User: The target is the arsenical resistance operon repressor ArsD from Eubacterium: MKHKNQITIFAPIGAVKETPEALQIAVTIHALKGAGVNIRLVNFTDSPQDYSENIAVEEVLLRDGPDVFPLTIVDGEVFQKKEYPHYGELLAWSAGVPQVL

The starting nanobody, numbered sequentially, is: QVQLQESGGGLVQAGGSLRLTCALSERNPIILPMGWFRQPPGKEREFVASLFSIDGTTHYTDSVKGRFTISRDNAENTLYLQMNSLKTEDTAVYYCAALILRGRSPGDFKTYWGQGTQVTVSS

Predicted starting complex, target first:
């Protein structure tokens, strides 16, 4: 199955790149890109305009506040809030496996 | 502390227009996104429109595209919702919301809500 779904992970707005959590997701994303997954991690300080690209991101941010981050969007839909996904979840979502909940 | 105050609601006939205003009480707030939600009678609060302060990007729910316009007056810290071609389905309490910086860290934003303004569209 091809990895066609685009996955975007939004870091918390105040996140810094050197925390253990940030380093771990960066390693995970690197491995997934090597596997052909269409995936990117965005950080607010590097690219704040990326946080405005998707209506679903704006809605949850306004409704629920910044505690929704980390936020994972797959093809414009919210797939996970508050936690970085694990490797297996991201791989499955990239292949079009439906989110159970 | 910070208050959002909606105004401009009321009773209007279908096909008419209203302009909602949301005034923020704090001088010079640092705001990230702001927007409008609505709660139709007997239904859950739903998203209407948003505006992202950094680049001015706007989003609209499908049912209002082409009819509603969100805008901001930066000098007066005021958010607007221009509502044209109103339909009975637009009847709801309209709430403004804004994500406002409440600390020294860049991630210390909090969502603030207004108390709502009633819009009633009669046929």
């Amino acid at each position: 199955m091809k990895h066609k779904n685009q996955i975007t992970i939004f870091a918390p707005i105040g996140a810094v790149k050197e925390t253990p959590e940030a380093l771990q997701i960066a390693v995970t994303i690197h491995a997934l890109k090597g596997a052909g997954v269409n995936i990117r991690l965005v950080n607010f300080t590097d690219s704040p305009q990326d946080y405005s690209e998707n209506i679903a991101v704006e809605e949850v941010l306004l409704r629920d506040g910044p505690d929704v981050f980390p936020l994972t969007i797959v093809d414009g839909e919210v797939f996970q809030k508050k936690e970085y996904p694990h490797y297996g979840e991201l791989l499955a979502w990239s292949a079009g496996v439906p989110q159970v909940l | 502390q910070v208050q959002l105050q909606e105004s401009g609601g009321g009773l209007v006939q279908a096909g008419g227009s209203l302009r909602l205003t949301c005034a923020l009480s704090e001088r010079n707030p640092i705001i990230l996104p702001m927007g409008w939600f609505r709660q139709p009678p007997g239904k859950e609060r739903e998203f209407v429109a948003s505006l992202f302060s950094i680049d001015g990007t706007t989003h609209y729910t499908d049912s209002v595209k082409g009819r509603f316009t969100i805008s901001r007056d930066n000098a007066e810290n005021t958010l607007y919702l221009q509502m044209n071609s109103l339909k009975t389905e637009d009847t709801a309490v309209y709430y403004c919301a804004a994500l406002i910086l409440r600390g020294r860290s860049p991630g210390d934003f909090k969502t603030y809500w207004g108390q709502g303004t009633q819009v009633t569209v009669s046929s």

Advisor: All structures and outcomes here are computed, so they are plausible but untested by experiment.

User: What does L32V+M34Y+S50A do to the nanobody? L32 rests on target F44, while M34 and S50 graze target L62.

Advisor: It is expected to hurt badly. No reliable binding pose emerges, and the three replacements cannot be judged separately.

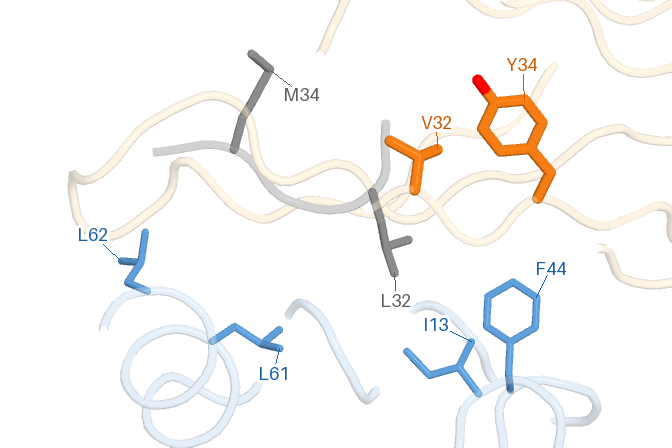
L32V and M34Y near target F44, L61 and L62, with old side chains gray, new ones orange and target residues blue. Each close-up shows one of several predicted models, with close polar atoms joined by dashes; the text counts only contacts that most of the models share.

User: And P33Y+F109L? P33 sits against target L61 and L62, and F109 brushes target P66.

Advisor: The pair ranks far lower, without a dependable pose. Tyrosine may be too bulky beside those leucines, though F109L could also contribute.

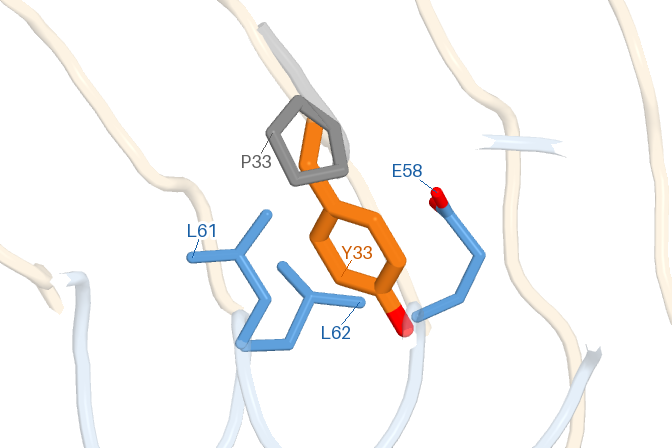
P33Y overlaid on the earlier pose, near target E58, L61 and L62.

User: Next is G35E+F52L+I54L. G35 skims target L62, F52 lies against target P48, Y51, S52 and E58, and I54 meets target F44 and P48.

Advisor: This is predicted to be very harmful, leaving the placement uncertain. Adding a charge near a leucine and reshaping two hydrophobic contacts are both possible causes.

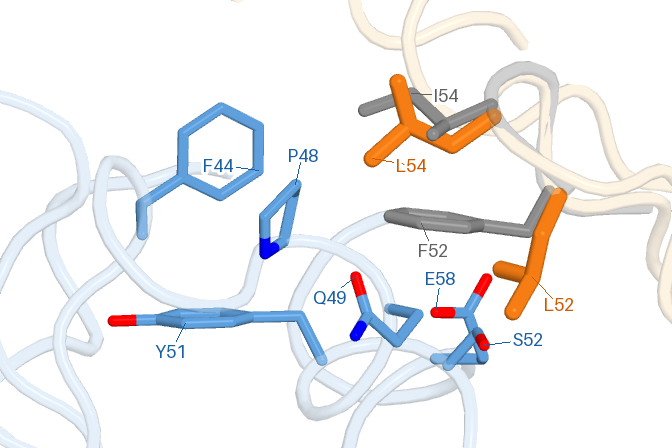
F52L and I54L overlaid on the earlier pose, near target F44, P48 and Y51.

User: What about F52W+A97W+L99Y? Besides F52's contacts, A97 lightly touches target L62 and L99 leans on target L61.

Advisor: It ranks much lower and yields no convincing complex. All three side chains grow, so crowding is plausible.

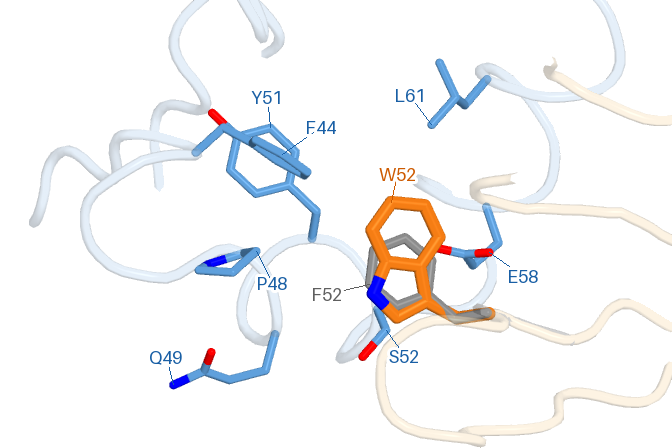
F52W overlaid on the earlier pose, near target P48, Y51 and E58.

User: How does F52M+P106V+F109L fare? Alongside F52 and F109, it replaces P106, which grazes target I13.

Advisor: The trial is predicted to be strongly deleterious. With no trustworthy pose, contacts cannot show which replacement matters.

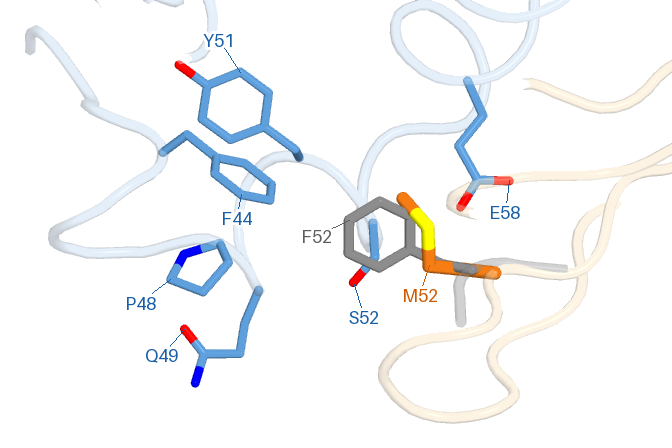
F52M near target P48, Y51, S52 and E58.

User: And L32P+A97G+L99F, at the residues beside target F44, L62 and L61, respectively?

Advisor: These are expected to hurt greatly, and the nanobody finds no clear placement. Proline and glycine may disturb the backbone, or phenylalanine may fit poorly.

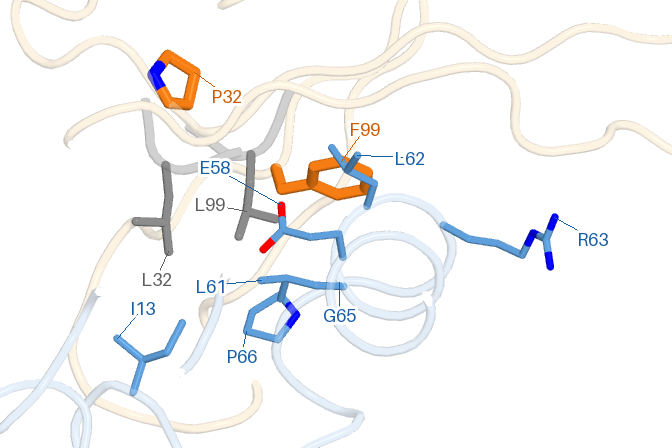
L99F and L32P overlaid on the earlier pose, near target L61, L62 and P66.

User: What of P33K+S50K+F52K? P33 touches the target's L61 and L62, and both S50 and F52 reach its E58.

Advisor: The design ranks far lower, with no reliable pose. Lysine could pair with glutamate, but three charges probably suit this largely hydrophobic surface poorly.

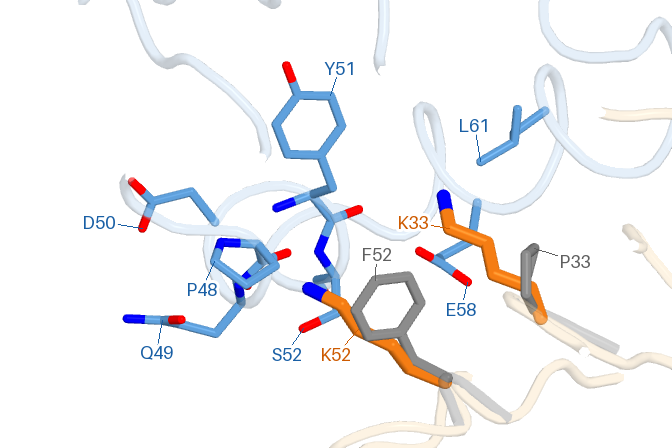
F52K and P33K overlaid on the earlier pose, near target Y51, E58 and L61.

User: What does F52M do alone, replacing the ring against target P48, Y51, S52 and E58?

Advisor: Even alone it is predicted to be very harmful, and no credible pose remains. Flexible methionine apparently cannot stand in for the flat ring. This could suffice to explain the result of F52M+P106V+F109L.

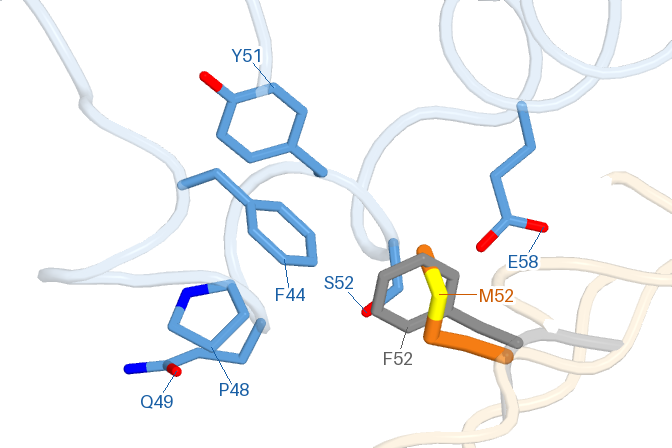
F52M alone, near target P48, Y51, S52 and E58.

User: And P33N alone, where proline contacts target L61 and L62?

Advisor: It is predicted to be beneficial and becomes the working design. N33 keeps touching target L62 and hydrogen-bonds to target E58, which proline cannot do. Binder L32, A97 and F109 also gain contacts with target L61, L62 and P66, respectively. The new bond probably helps seat the loop.

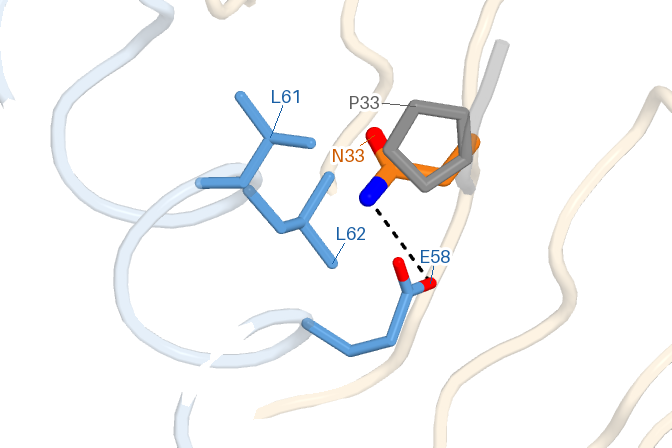
P33N near target E58, L61 and L62.

User: What happens with L99P on that design? L99 rests on target L61.

Advisor: It ranks far lower. P99 touches target L62 instead, binder L32 shifts from target F44 to P66, and binder I54 loses target P48. Proline seems to displace the neighboring loops from their hydrophobic contacts.

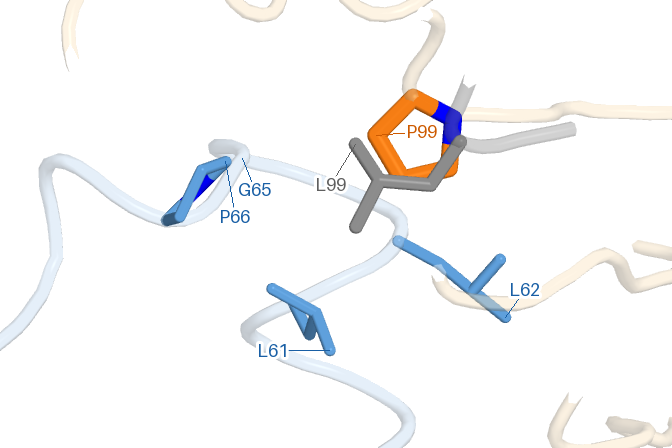
L99P near target L61, L62, G65 and P66.

User: How about T57K+F109Y? T57 lies against target S52, and F109 against target P66.

Advisor: The pair is expected to help and joins N33 in the working design. Both residues keep their partners, and binder L32 loses target L61, so the contacts do not explain the gain.

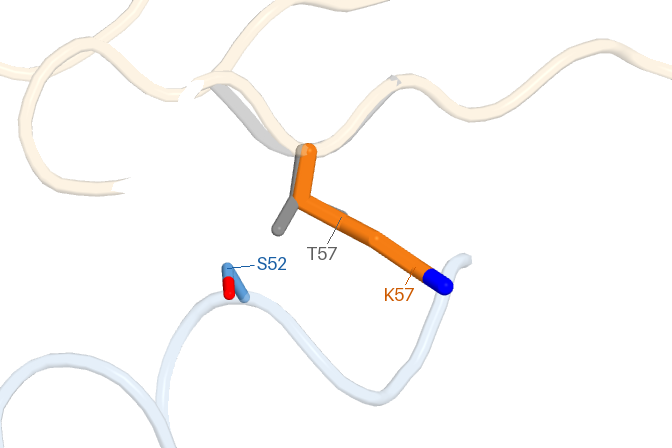
T57K beside target S52.

User: Next is P106G+G107R+T111P. P106 brushes target I13, G107 skims target I13, G14 and P66, and T111 hydrogen-bonds to the backbone of target L62.

Advisor: This ranks lower. R107 meets target I13 and G14 and bonds to target T45, but G106 has no lasting contact, and P111 trades the backbone bond for contact with target G65. Altered loop geometry may outweigh arginine's additions.

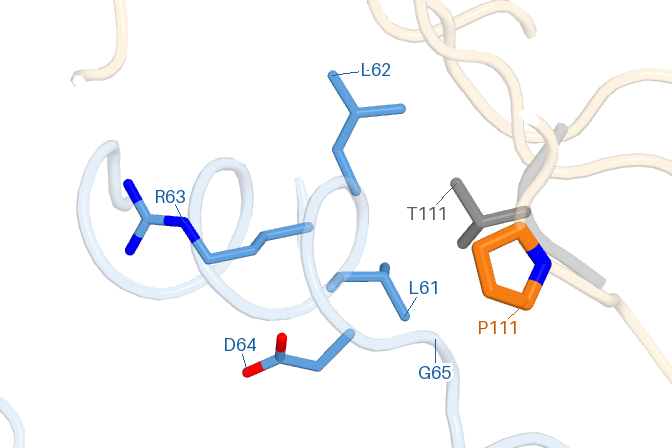
T111P near target L62, R63 and G65.

User: What about the reversal N33P? N33 bonds to target E58 and touches target L62.

Advisor: Reverting is predicted to be deleterious. Proline regains target L61 but loses the E58 bond, and binder Y109 leaves target P66. This supports the value of asparagine here.

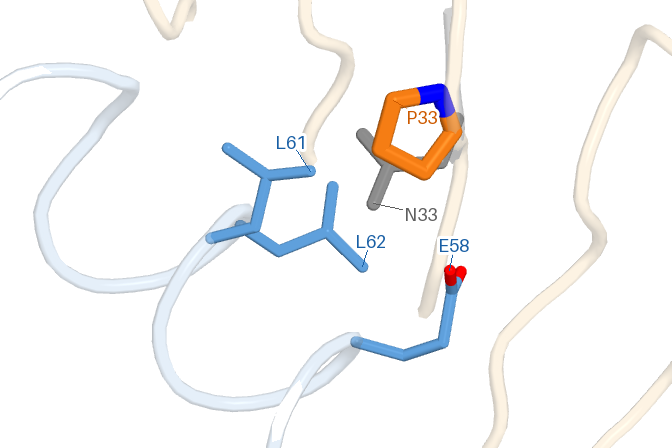
N33P near target E58, L61 and L62.

User: And G35M+H59N+Y109L? G35 grazes target L62, and Y109 touches target P66. H59 bonds to the backbone of target S52 and lies against target N54, I55 and E58.

Advisor: The set is expected to hurt severely, giving no dependable pose. Losing histidine's contacts, adding bulk at 35 or removing the ring at 109 could each contribute.

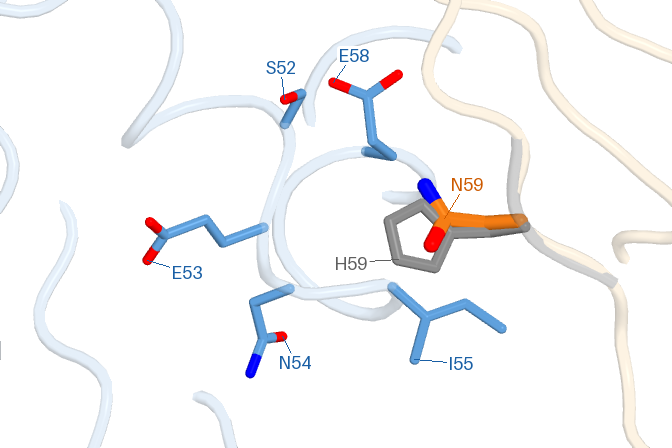
H59N overlaid on the earlier pose, near target S52, N54, I55 and E58.

User: What does F52Y+A98V+T111I do? F52 now contacts target S52 and E58, A98 skims target L62, and T111 bonds to that leucine's backbone.

Advisor: It ranks much lower, with the placement unresolved. Position 52 may reject even an added hydroxyl, but the other replacements prevent a firm conclusion.

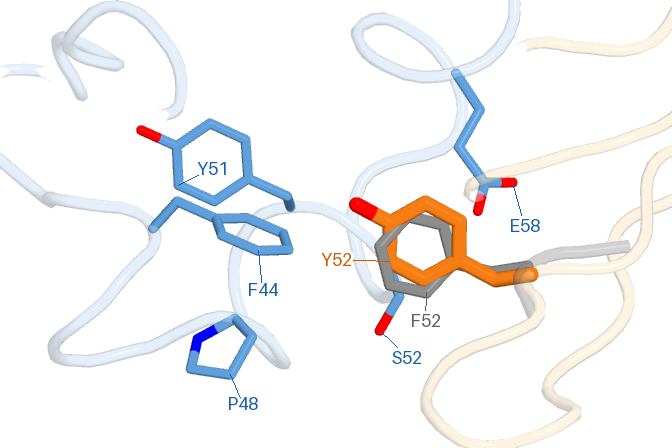
F52Y near target P48, Y51, S52 and E58.

User: And A97P+L99V? A97 sits against target L62, and L99 against target L61.

Advisor: Together they are predicted to be neutral, so the working design stays unchanged. P97 keeps target L62, V99 touches both leucines, and binder L32 and N33 gain target L61, while binder T111 loses its backbone bond. These gains and losses may cancel.

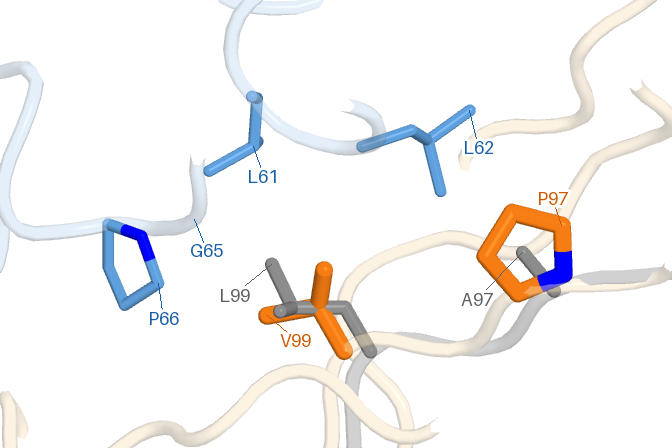
L99V and A97P near target L61 and L62.

User: How does D55N+L99V+T111N fare? D55 touches target Q49 and bonds to target S52, L99 rests on target L61, and T111 bonds to the backbone of target L62.

Advisor: It is predicted to be helpful, and all three enter the working design. N55 keeps the S52 bond but leaves Q49, and V99 spans target L61 and L62. N111 bonds to the backbones of target L62 and R63 and touches target G65. Its amide may suit the exposed carbonyls at this helix end, though no replacement can be credited individually.

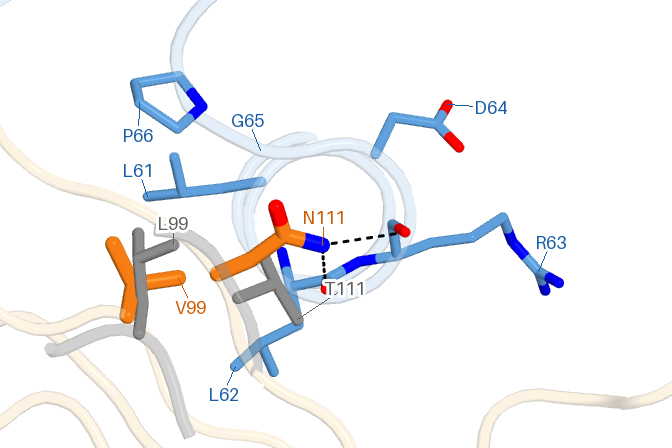
T111N and L99V near target L61, L62, R63 and G65.

User: Which design is best overall, and what does this target want?

Advisor: The best carries P33N+D55N+T57K+L99V+F109Y+T111N and ranks far higher than the start, with a confidently modelled interface: QVQLQESGGGLVQAGGSLRLTCALSERNPIILNMGWFRQPPGKEREFVASLFSINGKTHYTDSVKGRFTISRDNAENTLYLQMNSLKTEDTAVYYCAAVILRGRSPGDYKNYWGQGTQVTVSS

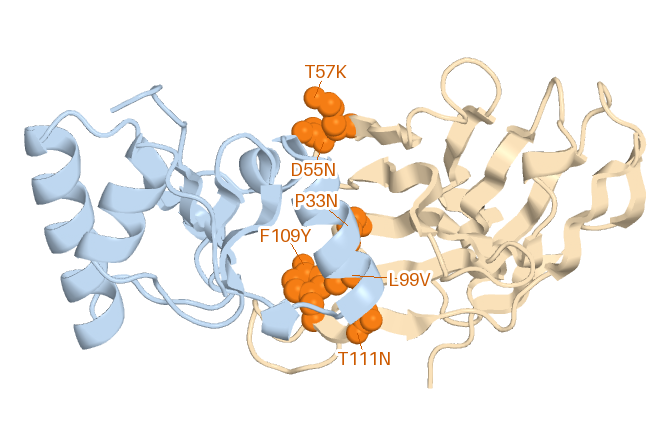
The whole final complex, with the target pale blue, the binder pale orange and the changed side chains as orange spheres.

The predictions favor hydrophobic contact along the target's helices, secured by hydrogen bonds. The clearest preferences are binder F52, against target P48, Y51, S52 and E58, and binder N33, bonding to E58.

Binder L32 and I54 cover target F44, and compact A97 and V99 meet the target's L61/L62 patch. The binder's framework residues F37, F47 and W113 extend the contact across target I55, E59, L62 and R63. Polar binder residues supply further bonds: N55 and H59 to target S52, and N111 to the backbone of target L62 and R63. Binder K57 and Y109 are favored as a pair, with Y109 ending up against target I13.

The predictions argue against methionine at binder position 52 and proline at 33 or 99. With less certainty, because they appear only in combinations, they also disfavor other replacements of F52, leucine at 109, and bulky or charged side chains crowding the target's two leucines.